Engineer: The target is major sperm protein from Spirurina, possibly one domain of it: MTSPRDTTEPVLSIDPDAAHFLITGGKSEHMLVNTGEKRIAVKVRCSDNSLFRVCPVYMFVEAGSCNNLVITRLPGPPKVDKLVFHYVPCTERDLDPKDVFKKRTKPESIKLPMDTIAPDDALQIGAIPMMVKK

The starting design is a 94-residue minibinder: DEEYDEIADEILRKFDEKREELEEKYPGAPVEIILEIVERAFNKFVRIALRRLRRSKSKRSAERFRRIFDRILEFLMRRAKEKLEEEEREEEEQ

Computed backbone of the complex, before any changes:
């Protein structure tokens, strides 16, 4: 296979790979999967910390395993935002993911775009987030 | 190679068996929608993992492949069951 090498494909993946919210708020659930051979520590950054709550913000994802992440949006105006997932390889000797990020300054990252549905569009689609209704 | 494809097929059959169990226990329209979302995520990760394992060429990678899918399947089915139980409670309160 002549596809791109491992340097172009991150070991951390997320599904769904986008989040869509009503302006009245709501929750979006995502699975983070580590397809690599090493445990990773993950730190989540958000473009608007006053509008979104992310749980958890720090975590380990074992090699060949996955974790759940929940994003909660408060009511607010329509806007585009994102999460950035920074991740670095680590070992079983690491006990706290926060400490792992103290050692490195250039982790790899992936992004999760987040957008909103206006009230008129929500009436057309039945007022439920698209990831649930579809 | 073909060995990895056979392992993936085995895991996909295991997914179908768990799907049928949930469909019997939680009859209703929401079960199909929730399981389609879970199946799409599962298939996405099957493709990613197969690509990585074929480049690895390690026999240890085949065992790792099986374990990674068992864990992903367990996680996805637990999440699906939780959502199905939430849907039943909401429907009951109407």
């Amino acid at each position: 296979m002549t596809s791109p090498r491992d340097t172009t494909e991150p070991v951390l993946s997320i599904d769904p790979d986008a989040a869509h919210f009503l302006i009245t708020g709501g929750k979006s659930e995502h699975m983070l999967v580590n397809t690599g051979e090493k445990r990773i520590a993950v730190k989540v950054r958000c473009s608007d910390n006053s509008l979104f709550r992310v749980c958890p913000v720090y975590m380990f994802v074992e090699a060949g395993s996955c974790n759940n992440l929940v994003i909660t949006r408060l009511p607010g105006p329509p806007k585009v935002d994102k999460l950035v997932f920074h991740y670095v390889p680590c070992t079983e000797r690491d006990l706290d993911p926060k400490d792992v990020f103290k050692k490195r300054t250039k982790p790899e990252s992936i992004k999760l775009p987040m957008d909103t549905i206006a009230p008129d569009d929500a009436l057309q689609i039945g007022a439920i987030p698209m990831m649930v209704k579809k | 190679d073909e060995e990895y494809d056979e392992i993936a097929d085995e895991i996909l059959r295991k997914f179908d068996e768990k799907r049928e169990e949930l469909e019997e226990k939680y009859p209703g329209a929401p079960v199909e929608i929730i399981l389609e979302i879970v199946e799409r995520a599962f298939n996405k990760f099957v493709r990613i993992a197969l690509r990585r394992l074929r480049r690895s060429k390690s026999k240890r990678s085949a065992e790792r492949f099986r374990r990674i899918f068992d864990r992903i399947l367990e996680f996805l089915m637990r999440r699906a069951k939780e959502k199905l139980e939430e849907e039943e409670r909401e429907e009951e309160e109407q």

How does it sit?

Analyst: Every structure and outcome here is computed rather than measured. The binder's second and third helices lie against the target's strands and loops. From helix 2, Phe45 covers target Ser13, Asp15, Met31 and Val33, while Lys44 and Arg51 pair with target Asp15 and Glu9. From helix 3, Phe75 and Leu76 rest on target Met31.

Engineer: The first round gives the binder methionine in place of both Arg79 and Glu90. What happens?

Analyst: Arg79 holds target Glu29 by a salt bridge and a backbone hydrogen bond; Glu90 has no steady partner. Predicted affinity is lower, and no reliable pose emerges. Losing the charge pair is a plausible cause.

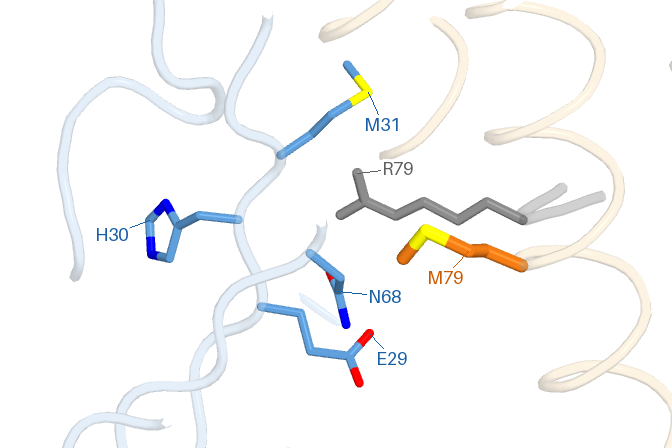
Methionine (orange) in place of binder Arg79 (gray), with target Glu29 and Met31 (blue). Here and below, any dashes link polar atoms that lie close in one sampled model; only those that persist from model to model count as bonds in the text.

Engineer: What about phenylalanine in place of Arg64 and tyrosine in place of Glu87?

Analyst: Arg64 hydrogen-bonds to the backbone of target Gly36 and Glu37, while Glu87 is free. The modelled interaction gets stronger, making this the running best. Phe64 spreads over target Thr35, Gly36, Glu37, Ala63 and Gly64, and Tyr87 grazes target Met130 and Val132. Glycines leave backbone exposed, which probably suits a flat ring, though either mutation could contribute.

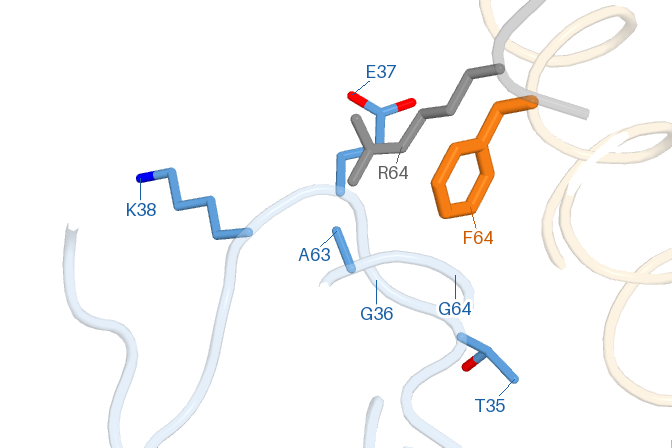
Phenylalanine in place of binder Arg64, with target Thr35, Gly36, Glu37 and Gly64.

Engineer: And glutamate in place of Lys44, with aspartate in place of Glu91?

Analyst: Lys44 pairs with target Asp15 and Asp17 and bonds to the backbone of target Ile14; Glu91 has no lasting contact. The variant badly underperforms in silico and cannot be placed confidently. The two aspartates would likely repel a glutamate.

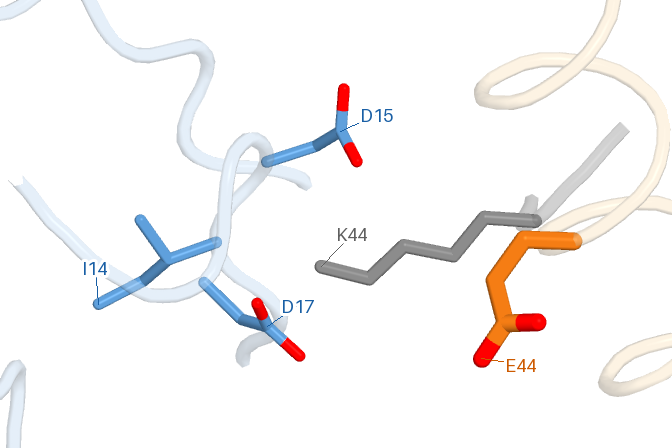
Glutamate in place of binder Lys44, with target Ile14, Asp15 and Asp17.

Engineer: Phenylalanine in place of Arg71 and tryptophan in place of Tyr87?

Analyst: Both old contacts are light, Arg71 along target Gly64 to Cys66 and Tyr87 at target Met130 and Val132. The pair is expected to hurt. The pose is uncertain, and such faint contacts do not explain the loss.

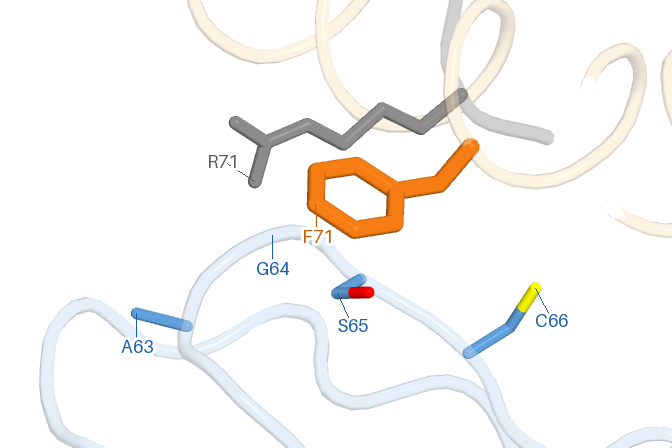
Phenylalanine in place of binder Arg71, with target Gly64, Ser65 and Cys66.

Engineer: How about threonine in place of Arg51 and arginine in place of Ile68?

Analyst: Arg51 pairs with target Glu9, and Ile68 lies against target Thr35 and Gly64. Predicted affinity is much lower, with no dependable pose. Threonine cannot keep the salt bridge, and a long, charged arginine may fit poorly where isoleucine sat.

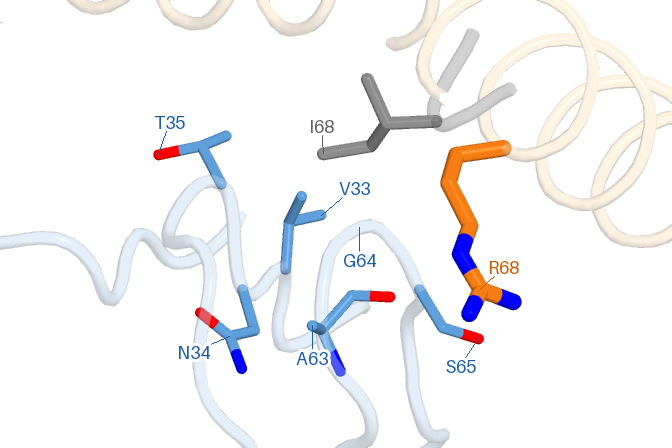
Arginine in place of binder Ile68, with target Thr35 and Gly64.

Engineer: Tyrosine in place of Phe75, isoleucine in place of Leu76 and glycine in place of Lys83?

Analyst: Phe75 covers target Met31 and Cys66 to Asn68, Leu76 shares that methionine, and Lys83 skims target Glu29 and Met130. The modelled interaction gets weaker, and the placement is unresolved. Packing around the methionine may suffer, or glycine may loosen the helix.

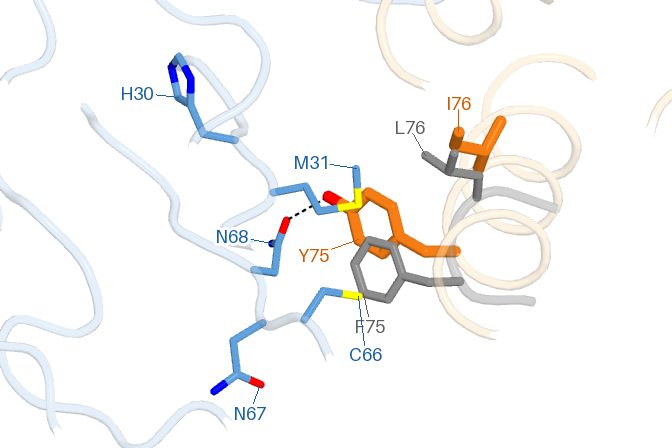
Tyrosine and isoleucine in place of binder Phe75 and Leu76, with target Met31 and Asn68.

Engineer: Alanine in place of Pro30 and leucine in place of Ile68?

Analyst: Pro30 brushes target Val132; Ile68 meets target Thr35 and Gly64. This outperforms in silico and becomes the running best. Leu68 adds target Ser65, while Ala30 has no steady contact. Binder Ser61 and Arg71 gain hydrogen bonds to target Glu37 and Gly64, although binder Ile34 and Lys44 lose target Met130 and Asp17. Leucine's shape may seat helix 3 better, or alanine may steady helix 2.

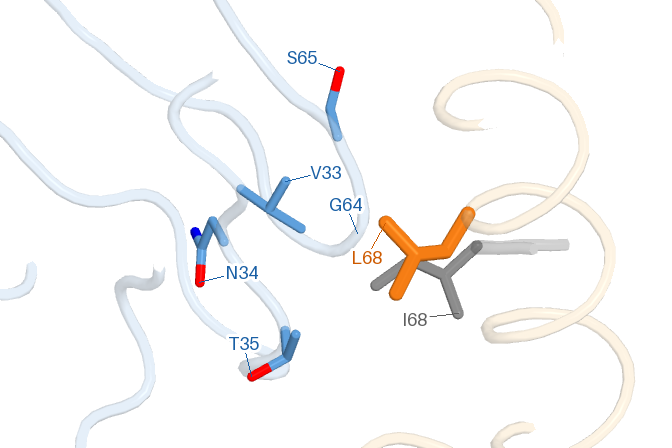
Leucine in place of binder Ile68, with target Thr35, Gly64 and Ser65.

Engineer: What of glycine in place of Val31, lysine in place of Arg52 and methionine in place of Arg79?

Analyst: Val31 is off the interface. Arg52 hydrogen-bonds to target Glu9, Pro10 and Thr35, and Arg79 to the backbone of target Glu29. The modelled interface deteriorates. The binder shifts, Lys52 keeps only target Pro10, and Met79 lies against target Asn68. Lost hydrogen bonds or glycine's flexibility could be responsible.

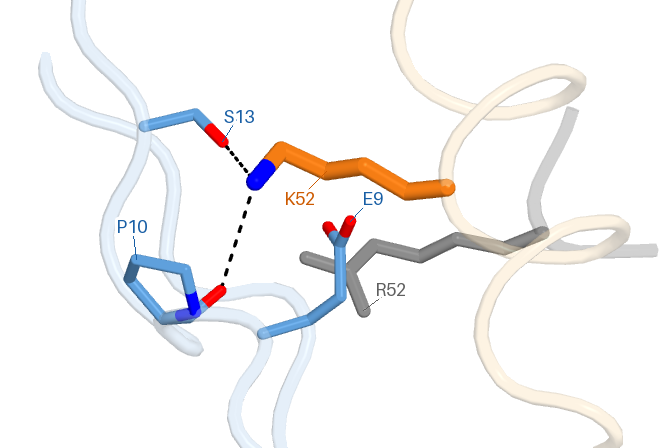
Lysine in place of binder Arg52, the old binder overlaid on the new pose, with target Glu9 and Pro10.

Engineer: Methionine in place of Arg79, now with lysine in place of Glu85?

Analyst: Only Arg79 has a steady contact, its bond to the backbone of target Glu29. Predicted affinity is lower. Met79 still touches that residue and Lys85 stays free. Methionine cannot donate the hydrogen bond, which probably accounts for the drop.

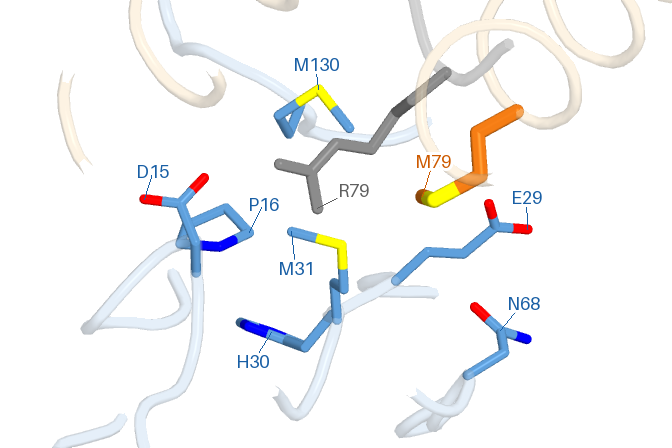
Methionine in place of binder Arg79, with target Asp15, Glu29 and Met31.

Engineer: Tyrosine in place of Phe75, with glutamate in place of both Arg79 and Lys83?

Analyst: Phe75 covers the patch around target Met31, Arg79 bonds to target Glu29, and Lys83 grazes target Pro129. The modelled interaction gets far weaker. Tyr75 gains a hydrogen bond to target Asn68 and Glu83 pairs with target Lys133, but Glu79 sits near target Glu29. That repulsion likely outweighs the gains.

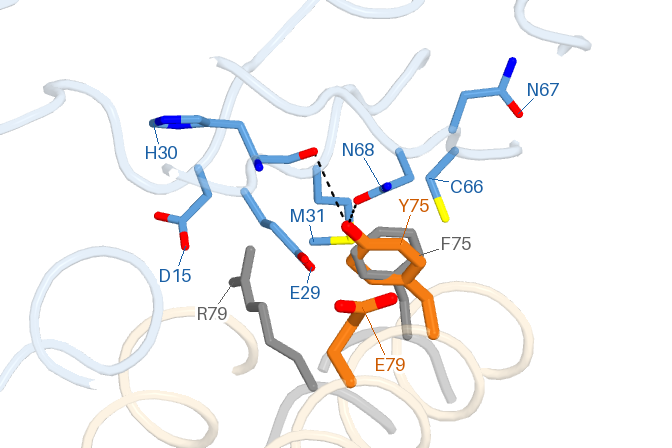
Tyrosine and glutamate in place of binder Phe75 and Arg79, with target Glu29, Met31 and Asn68.

Engineer: Lysine in place of both Arg19 and Arg52?

Analyst: Arg19, on helix 1, is off the interface; Arg52 engages target Glu9 to Val11 and Thr35. Predicted affinity is essentially unchanged, so the running best stays. Lys52 merely rests on target Thr35, suggesting that arginine's backbone bonds here are dispensable.

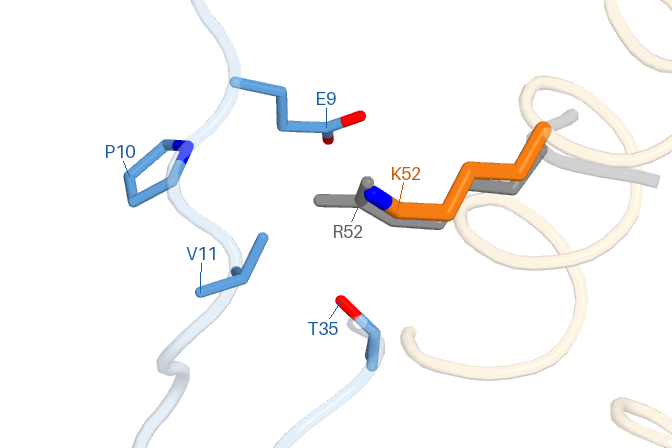
Lysine in place of binder Arg52, with target Glu9, Pro10, Val11 and Thr35.

Engineer: And lysine in place of Arg52, with arginine in place of both Ile37 and Glu82?

Analyst: Arg52 has those same contacts, Ile37 has no steady one, and Glu82 lies near the like charge of target Glu29. The modelled interface improves, and all three mutations carry forward. Arg82 forms a salt bridge with that glutamate, Arg37 bonds to the backbone of target Ile125 and Gly126, and Lys52 bonds to target Thr35. Since Lys52 looked neutral before, the arginines probably supply the gain, perhaps by turning repulsion into attraction.

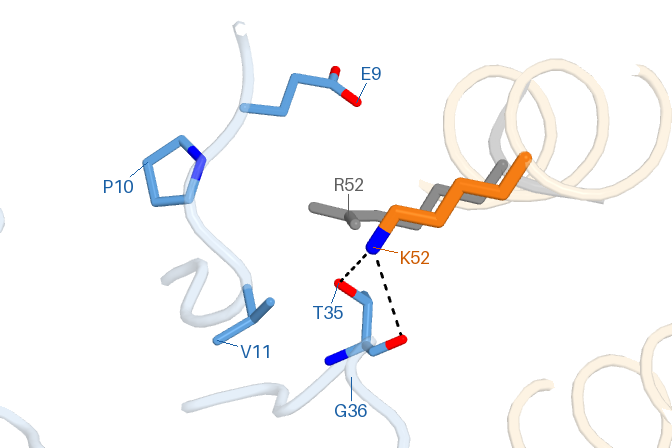
Lysine in place of binder Arg52, with target Glu9, Thr35 and Gly36.

Engineer: Tryptophan in place of Arg51 and methionine in place of Arg79?

Analyst: Arg51 pairs with target Glu9. Arg79 now pairs with target Asp15 and bonds to its backbone and that of target Glu29. This variant underperforms in silico. In a shifted pose, Trp51 leans on target Glu9 and Met79 hardly reaches target Glu29. Losing both salt bridges is the likely cost.

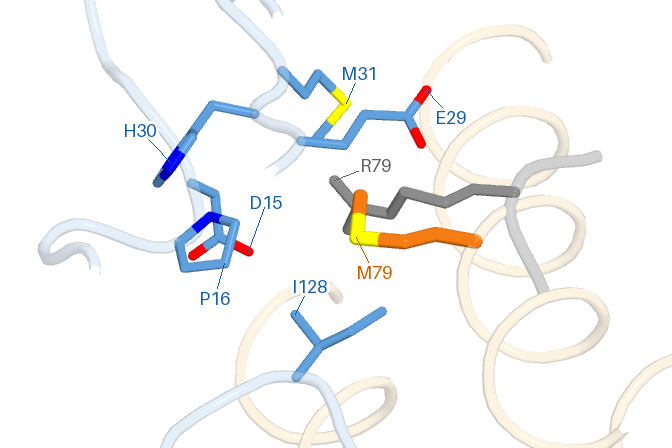
Methionine in place of binder Arg79, with target Asp15, Glu29 and Ile128.

Engineer: What follows from aspartate in place of Lys44 and isoleucine in place of Arg79?

Analyst: Both old residues pair with target Asp15 and bond to the target's backbone. The mutations are expected to hurt severely. No trustworthy pose results, presumably because that aspartate loses both positive partners and faces a new negative charge.

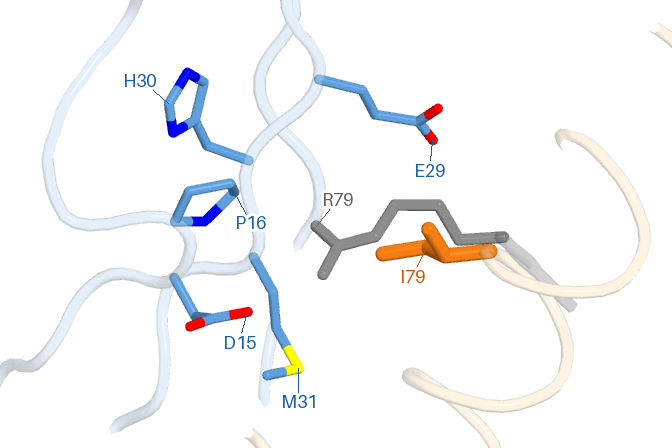
Isoleucine in place of binder Arg79, overlaid on the earlier pose, with target Asp15 and Glu29.

Engineer: Lysine in place of Arg51 and phenylalanine in place of Arg82?

Analyst: These arginines pair with target Glu9 and Glu29, respectively. The modelled interaction gets weaker. Lys51 keeps its salt bridge, whereas Phe82 finds no steady partner, so position 82 is the likelier cause.

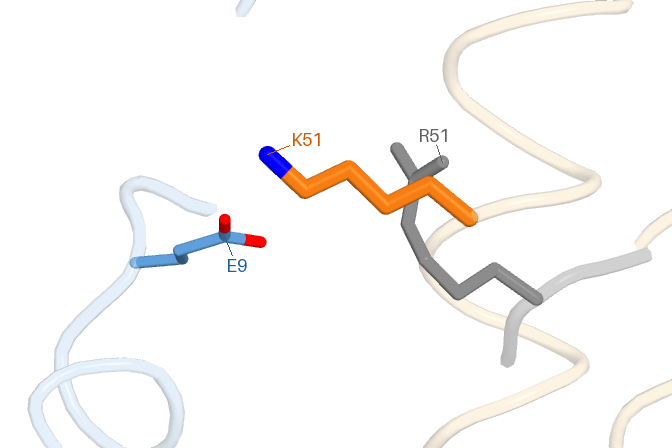
Lysine in place of binder Arg51, with target Glu9.

Engineer: Tyrosine in place of Lys44 and methionine in place of Arg79?

Analyst: Again, these are the two partners of target Asp15. Predicted affinity is far lower. The binder moves, leaving Tyr44 just brushing target Ser13 and Met79 target Glu29. Removing the positive charges appears very costly even without adding a negative one.

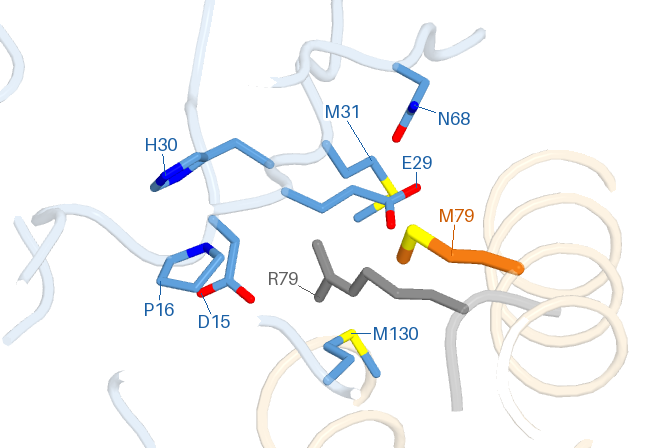
Methionine in place of binder Arg79, with target Asp15, Glu29 and Met130.

Engineer: Alanine in place of Leu76 and phenylalanine in place of Tyr87?

Analyst: Leu76 touches target Met31. Tyr87 now lies on target Pro129 and Met130, bonding to the proline's backbone. The modelled interface deteriorates sharply. Ala76 loses contact, and Phe87 only skims target Ile128 and Pro129. Both leucine's reach and tyrosine's hydroxyl may matter, but this round cannot separate them.

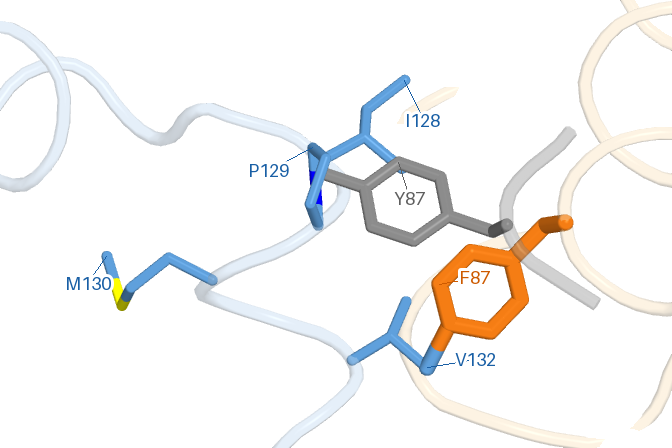
Phenylalanine in place of binder Tyr87, with target Ile128, Pro129 and Met130.

Engineer: Leucine in place of Ala62 and asparagine in place of Phe75?

Analyst: Ala62 is off the interface, and Phe75 covers target Met31 and Cys66 to Asn68. Predicted affinity is higher, and both mutations are kept. Asn75 still meets target Met31 and Cys66 and adds a hydrogen bond to target Asn68. A compact amide may suit this partly polar patch, though Leu62, still without a contact, could help indirectly.

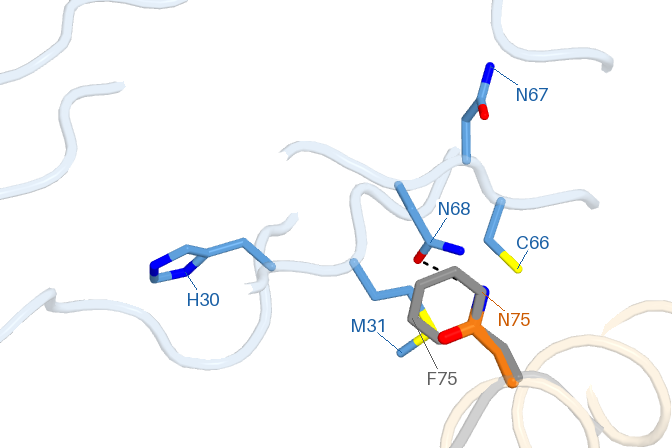
Asparagine in place of binder Phe75, with target Met31, Cys66 and Asn68.

Engineer: Which design is best overall?

Analyst: That one, which far outperforms the start in silico: DEEYDEIADEILRKFDEKREELEEKYPGAAVEIILERVERAFNKFVRIALRKLRRSKSKRSLEFFRRLFDRILENLMRRAKRKLEEYEREEEEQ

It carries Ala30, Arg37, Lys52, Leu62, Phe64, Leu68, Asn75, Arg82 and Tyr87.

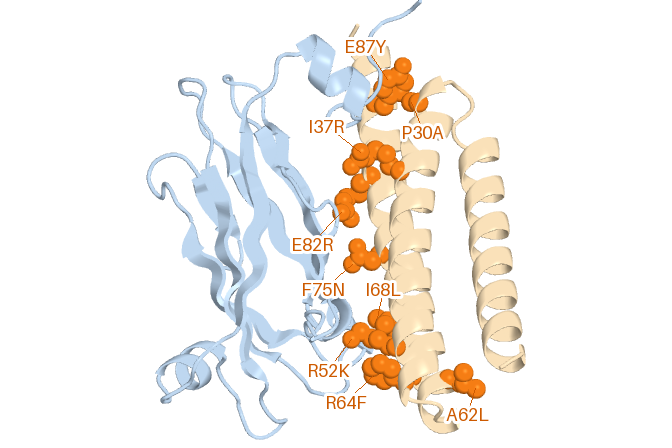
The final complex, with the target pale blue, the binder pale orange and the mutated side chains as orange spheres.

Engineer: So what does this target want from a binder?

Analyst: Mutations came in groups, so individual roles are inferred. The predictions favor positive side chains facing the target's acids: Lys44 and Arg79 at Asp15, Arg82 at Glu29, and Arg51 at Glu9. They favor nonpolar cover around target Met31 and Val33 from binder Phe45, Ile72 and Leu76, and around target Thr35 and Gly64 from a ring at position 64 and leucine at 68. Binder Asn75 suits target Asn68, binder Tyr87 suits the target's Pro129 loop, and position 52 accepts lysine or arginine.

The predictions disfavor acidic or uncharged replacements at binder positions 44 and 79, even when contacts appear elsewhere. More tentatively, they argue against arginine at 68, dropping the charge at 51 or 82, and trimming Leu76 and Tyr87 together.